The target is an FHA domain-containing protein from Planctomycetota, possibly just one domain of it.

Target sequence: MPSLTIITGSQAGTTFELASRTLSVGRDPARDMQIIDPRVSRKHAVVRLVDNRHAITPTKAKNGVLVNGREIEGEVVLSDGDEITLGQTVLRFRLETDGDATNAVHHRKVADTRARDANTLR

Starting minibinder: MEENISDEEIEKILEEFLDEEDRIFEPIVDVLYKILNPEQKKEFQAFFVGYQYDLGDFLKRARENRKGVREKWEEFLKKKLKELKEFLKKLLQ

A model of the two together, with the target as the first chain:
Amino acid sequence: MPSLTIITGSQAGTTFELASRTLSVGRDPARDMQIIDPRVSRKHAVVRLVDNRHAITPTKAKNGVLVNGREIEGEVVLSDGDEITLGQTVLRFRLETDGDATNAVHHRKVADTRARDANTLR
Amino acid sequence: MEENISDEEIEKILEEFLDEEDRIFEPIVDVLYKILNPEQKKEFQAFFVGYQYDLGDFLKRARENRKGVREKWEEFLKKKLKELKEFLKKLLQ
Repeated sequence: MPSLTIITGSQAGTTFELASRTLSVGRDPARDMQIIDPRVSRKHAVVRLVDNRHAITPTKAKNGVLVNGREIEGEVVLSDGDEITLGQTVLRFRLETDGDATNAVHHRKVADTRARDANTLR
Repeated sequence: MEENISDEEIEKILEEFLDEEDRIFEPIVDVLYKILNPEQKKEFQAFFVGYQYDLGDFLKRARENRKGVREKWEEFLKKKLKELKEFLKKLLQ
């Protein structure tokens, strides 16, 4: 599941899983993705699925939306590892959310211990 | 005068409050981010987090108890502006 994770400030670590429906981004508590930042507009941007890829579009972003340090004006399709800056807040886009894979890696390591231990310990 | 405010009407009123809040605070934040150094911006960010929580709490309580919501908003806003002025006075000394 694609995701955006806040990587700066007091909200760092907050992860938003991206859906096929349009998600609202902004400072307002009613946004799907609330960014608590004085330079973020209440209704700042939207993220939507375009041709099986997620894209971000500014709406009322007074202080802009940056993708990899470049301010965007229209809709921009996100690539894995892209950094999005809203005000002073930076988010990281990932095509795969490894939350389940983190548990699966733990679970898979337990389940695969026999095969991996044979390769490593031998 | 007490009024029974519908779900639809309370949301309209709260949006009006948030629009007023934007008109007042947005220019202030713009000026602050031009004049504050990085350390002062961090202090303002911490203040802003507390303010956002108080605003969220106000909105929640306003939905739950709608009597006199405009007067409650005016009182809330005056209190927060006073807190901001006092905070900025200390920050910029």

All structures and binding outcomes here are computed predictions, with no affinity measurements behind them.

What does E15K do in the binder's first helix? It is predicted to impair binding. E15 forms salt bridges with the target's R42 and K43, despite sitting near the target's acidic D28. Lysine keeps no lasting contact, probably because its positive charge is unwelcome beside those basic residues. The starting design remains the incumbent, the best so far.

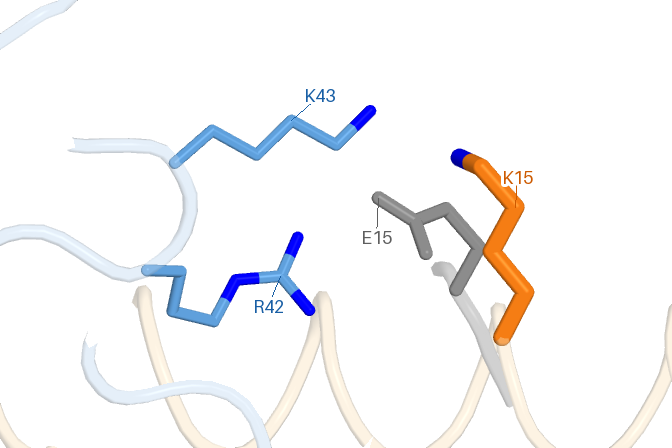
E15K beside the target's R42 and K43, with the old side chain in gray, the new one in orange and target residues in blue. In every panel, a dashed line is a polar contact in that particular model; the discussion ignores those that don't recur across predictions.

How does F48Y fare in the second helix? It is predicted to bind worse and is dropped. F48 rests against the target's R27, I36, D37 and P38, and tyrosine keeps all of this while adding a hydrogen bond to R27. The contacts don't explain the loss, though burying a polar hydroxyl may cost more than the bond repays.

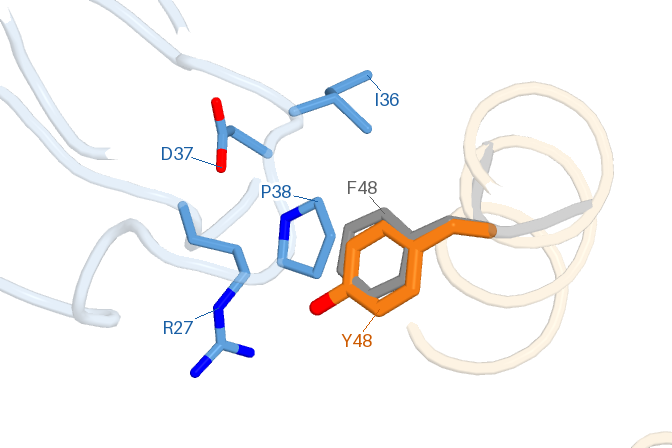
F48Y among the target's R27, I36, D37 and P38, with the old binder laid onto the new pose.

What about L18Y/G56N, one substitution in each helix? The pair is predicted to improve binding. L18 touches the target's R42, whereas the larger tyrosine also covers D28 and P29. Asparagine reaches the target's P29 and hydrogen-bonds to Q34, where glycine had no steady contact. Elsewhere, the binder's Q45 loses its hydrogen bond to the target's I36 backbone, and Q52 leaves the target's R27. The added coverage seems to outweigh these losses, though neither substitution can be credited alone. Both enter the incumbent.

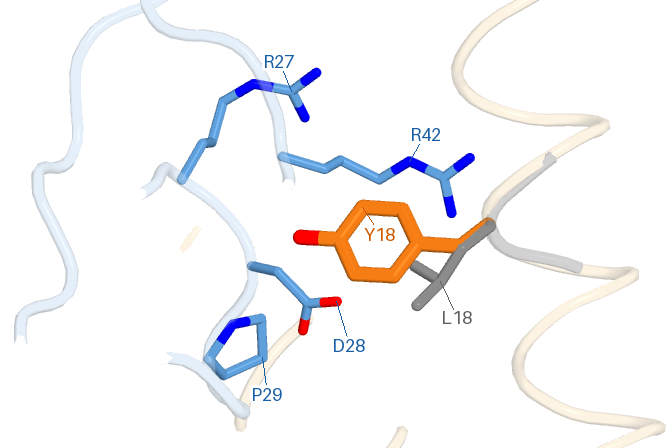
L18Y near the target's R27, D28, P29 and R42, with the old binder laid onto the new pose.

Where does D30Q/G50H lead? This step is predicted to destabilize the complex and is discarded. In the incumbent, D30 forms salt bridges with the target's R39 and K62, while glutamine manages only a hydrogen bond to R39. The binder's E26 settles against K62, and position 50 engages the target with neither side chain. The lost charge is the likelier cause.

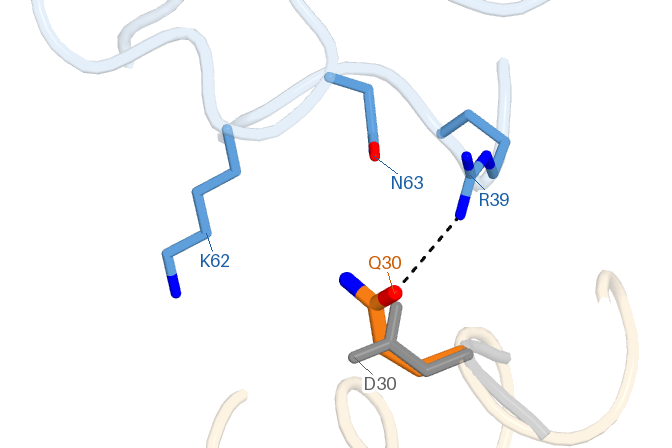
D30Q with the target's R39, K62 and N63.

What happens with F48N? It is predicted to bind far worse and is set aside. Of the ring's partners on the target, R27, I36, D37 and P38, asparagine retains only P38, and the binder's Q45 also slips off that proline. A small polar group apparently cannot replace a broad nonpolar face here.

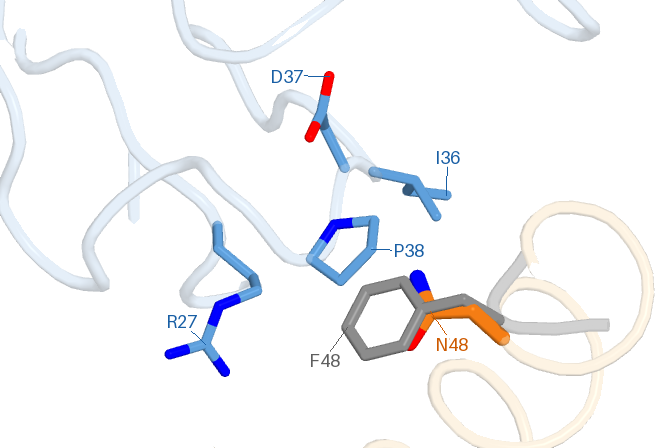
F48N with the target's R27, I36, D37 and P38.

How does the binder take E26D/Y53R? The combination is predicted to be strongly deleterious. Aspartate lies against the target's K62, which E26 only grazes, but arginine gives up the contact that Y53, in the second helix, makes with the target's I36. The binder's Y18 gains a hydrogen bond to the target's D28, while N56 loses its own to Q34. Uncovering I36 may matter, but the substitutions cannot be separated, and neither is kept.

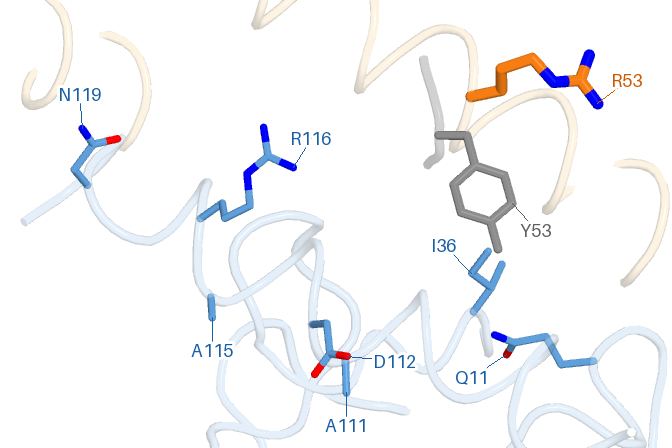
Y53R with nearby target residues, including Q11, I36 and R116.

Does Q45H make a difference? It is predicted to be neutral. This second-helix glutamine leans on the target's P38, whereas histidine hydrogen-bonds to the backbone of I36. The exchange appears to be an even one, and Q45 stays.

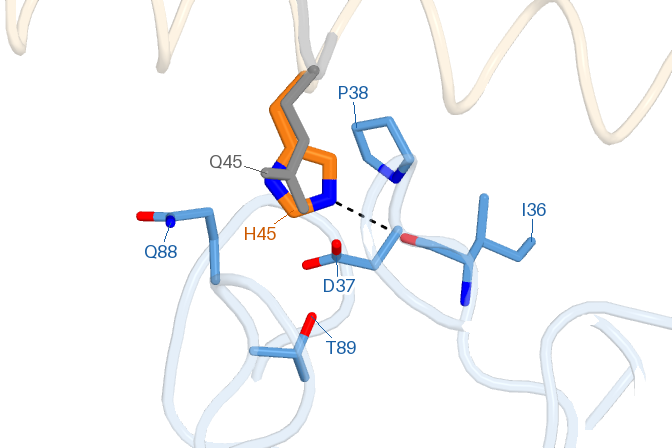
Q45H near the target's I36, D37, P38 and Q88.

And D54A, further along that helix? Predicted binding is essentially unchanged. Neither aspartate nor alanine holds a contact with the target, so this charge seems to contribute little. The incumbent keeps D54.

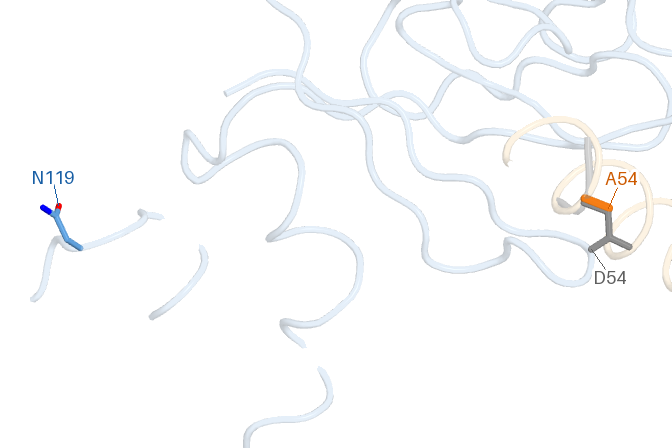
D54A with the target's N119.

What comes of Y53A? The substitution is predicted to impair binding and is not adopted. Tyrosine covers the target's I36, which alanine's methyl group does not reach. With only one residue changed, this suggests that the contact is worth having.

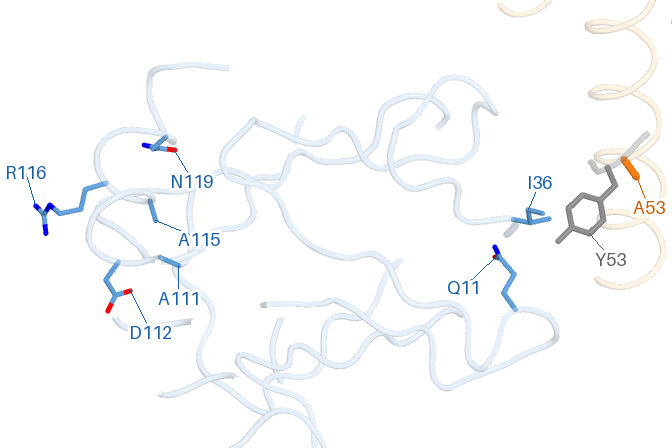
Y53A with surrounding target residues, including Q11, I36 and R116.

What if the substitution is Y53I? This too is predicted to bind worse, so Y53 stays. Isoleucine is hydrophobic but also fails to hold the target's I36, and the binder's Q45 trades its contact with P38 for a hydrogen bond to the I36 backbone. With arginine, alanine and isoleucine all losing touch, the shape and reach of the aromatic ring look important.

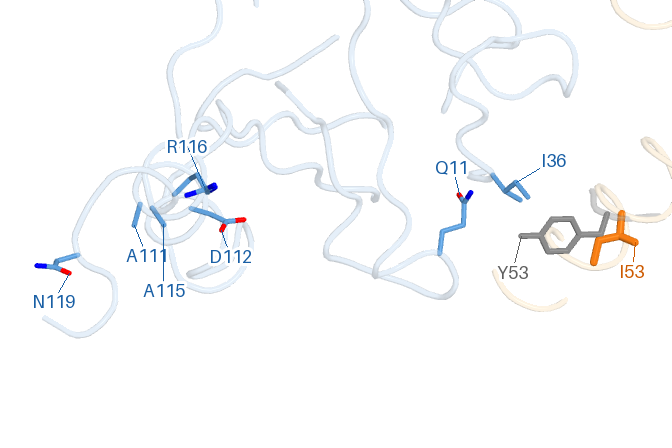
Y53I with surrounding target residues, including Q11, I36 and R116.

How does D30I/L59Y turn out? It is predicted to destabilize the complex severely and is rejected. Isoleucine forfeits the salt bridges from D30 to the target's R39 and K62, while position 59, in the second helix, meets the target's P29 as either leucine or tyrosine. Lost charge pairing is again a plausible cause, although the bulkier tyrosine may share the blame.

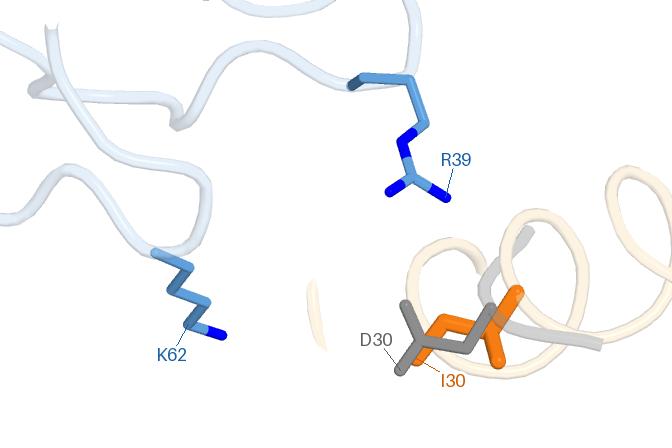
D30I with the target's R39 and K62.

What is the effect of E21D/Q45H? The step is predicted to be deleterious and is not kept. E21, in the first helix, forms a salt bridge with the target's R27, which the shorter aspartate only brushes. H45 touches the target's P38 as glutamine does, and the binder's N56 loses its hydrogen bond to Q34. Since Q45H alone is predicted to be neutral, E21D is the likelier cause, suggesting that the acid needs length to reach its partner.

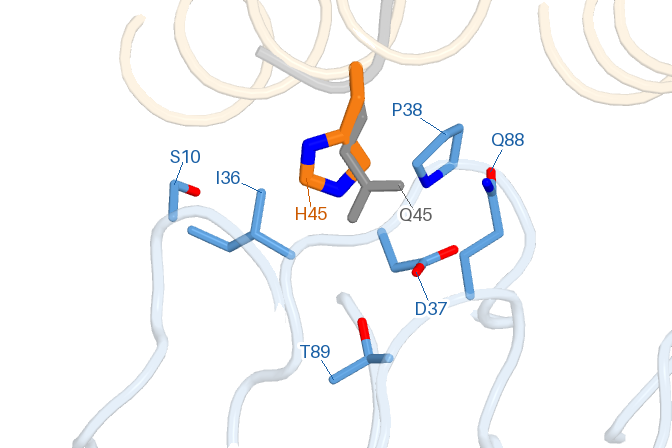
Q45H near target residues including S10, I36, P38 and Q88.

What does G50H do by itself? It is predicted to leave binding about the same, and G50 stays. Neither residue makes a lasting contact with the target from this spot in the second helix. That strengthens the case that D30Q is responsible for the earlier outcome of D30Q/G50H.

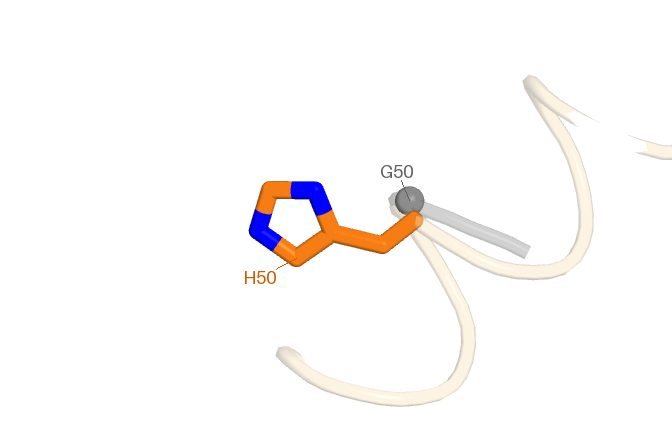
G50H, with no target residue close enough to be drawn.

How does E26Q fare? It is predicted to stabilize the complex and joins the incumbent. E26, in the first helix, has only a glancing contact with the target's K62. Glutamine lightly touches R27 and P38 as well, while the binder's Q45 leaves P38. Such faint contacts don't settle the reason, but a neutral amide may sit more comfortably here than an acid without a firm partner.

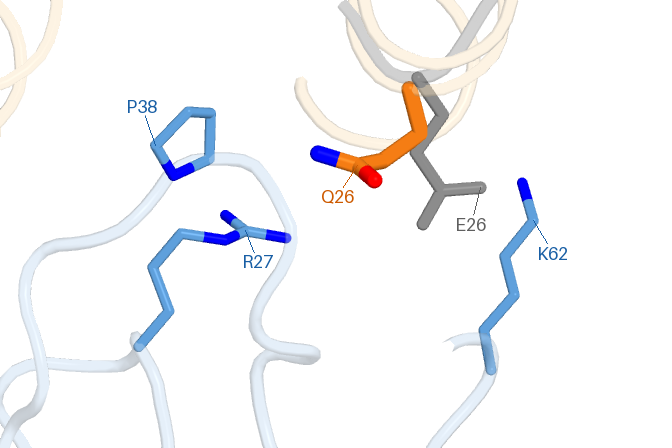
E26Q among the target's R27, P38 and K62.

What about Y33Q, further along the first helix? Binding is predicted to be worse, and the tyrosine stays. Y33 lies across the target's P38, R39 and Q88 and hydrogen-bonds to Q88. Glutamine retains only R39, so being polar seems a poor substitute for the ring's breadth.

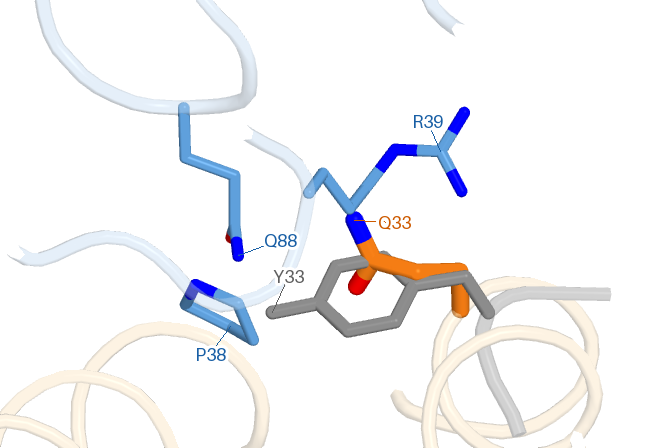
Y33Q with the target's P38, R39 and Q88.

Does N56E change the picture? It is predicted to be neutral, so N56 remains. Glutamate, like asparagine, touches the target's P29 and hydrogen-bonds to Q34. Elsewhere, the binder's E15 no longer sits close to the like-charged D28 of the target, and L59 loses touch with P29. Either polar side chain appears able to do the job at position 56.

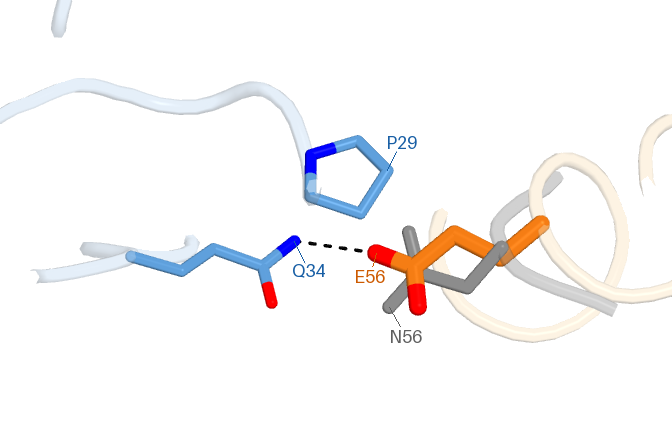
N56E with the target's P29 and Q34.

What follows from L59V? The design is predicted to bind better and becomes the incumbent. Valine keeps leucine's contact with the target's P29, and the binder's L55 now reaches that proline too, although D22 loses its salt bridge with the target's R42. The smaller side chain may let the second helix settle closer to P29.

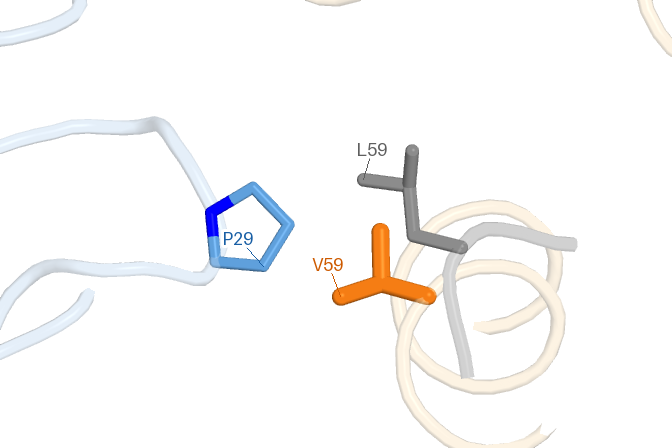
L59V beside the target's P29.

How does Y33V/V49P play out? It is predicted to impair binding greatly and is discarded. Valine at 33 keeps the target's R39 but loses P38 and Q88, including the hydrogen bond. Proline touches the target's I36 as V49 does, yet the binder's L55 and V59 both come away from P29. Proline may distort the second helix on top of the loss of the ring, but their shares are unknown.

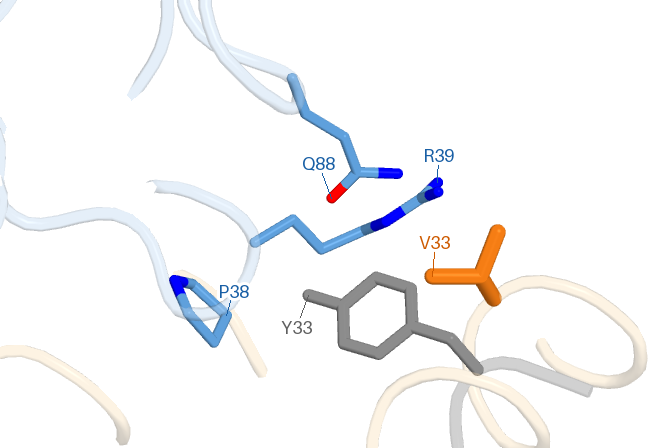
Y33V with the target's P38, R39 and Q88.

What does F48R do? It is predicted to bind far worse and is not kept. F48 nestles among the target's R27, I36, D37 and P38, but with arginine the complex cannot be modelled reliably enough to describe new contacts. A positive charge beside R27, in a spot that seems to prefer a nonpolar ring, is a plausible cause.

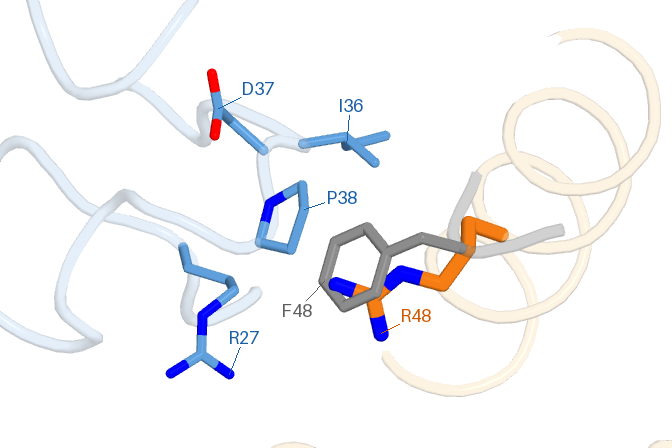
F48R with the target's R27, I36, D37 and P38.

The best design overall carries L18Y/E26Q/G56N/L59V. It is predicted to bind far better than the start, and its interface is modelled with confidence.

Final minibinder: MEENISDEEIEKILEEFYDEEDRIFQPIVDVLYKILNPEQKKEFQAFFVGYQYDLNDFVKRARENRKGVREKWEEFLKKKLKELKEFLKKLLQ

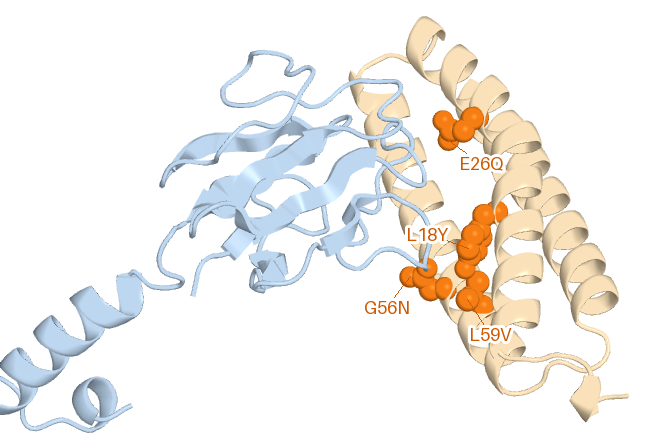
The final complex, with the target in pale blue, the binder in pale orange and the side chains that differ from the start as orange spheres.

On this target, which offers a site made of loops, the predictions favor acids along the binder's first helix, placed where they can pair with basic residues. E15 meets the target's R42 and K43, D19 meets R42, E21 and D22 meet R27, and D30 meets R39 and K62. Position 26 is the exception, preferring a neutral glutamine, which in the final model hydrogen-bonds to the backbone of the target's P38.

The predictions also favor aromatic rings over the target's nonpolar patches: phenylalanine at binder position 48 against I36 and P38, tyrosine at 33 across P38, R39 and Q88, and tyrosine at 53 on I36. Around the target's P29, they favor a compact valine at 59, along with the jointly introduced Y18 and N56, where glutamate serves about as well at 56. Binder positions 45, 50 and 54 tolerate the single substitutions tried.

The changes to avoid, by these predictions, are reversing the charge at binder position 15, removing it at 30, replacing the rings at 33 and 53, and adding polarity at 48, even when it brings a new hydrogen bond. Shortening E21 and putting proline at 49 are also suspect, though each is seen only alongside another substitution.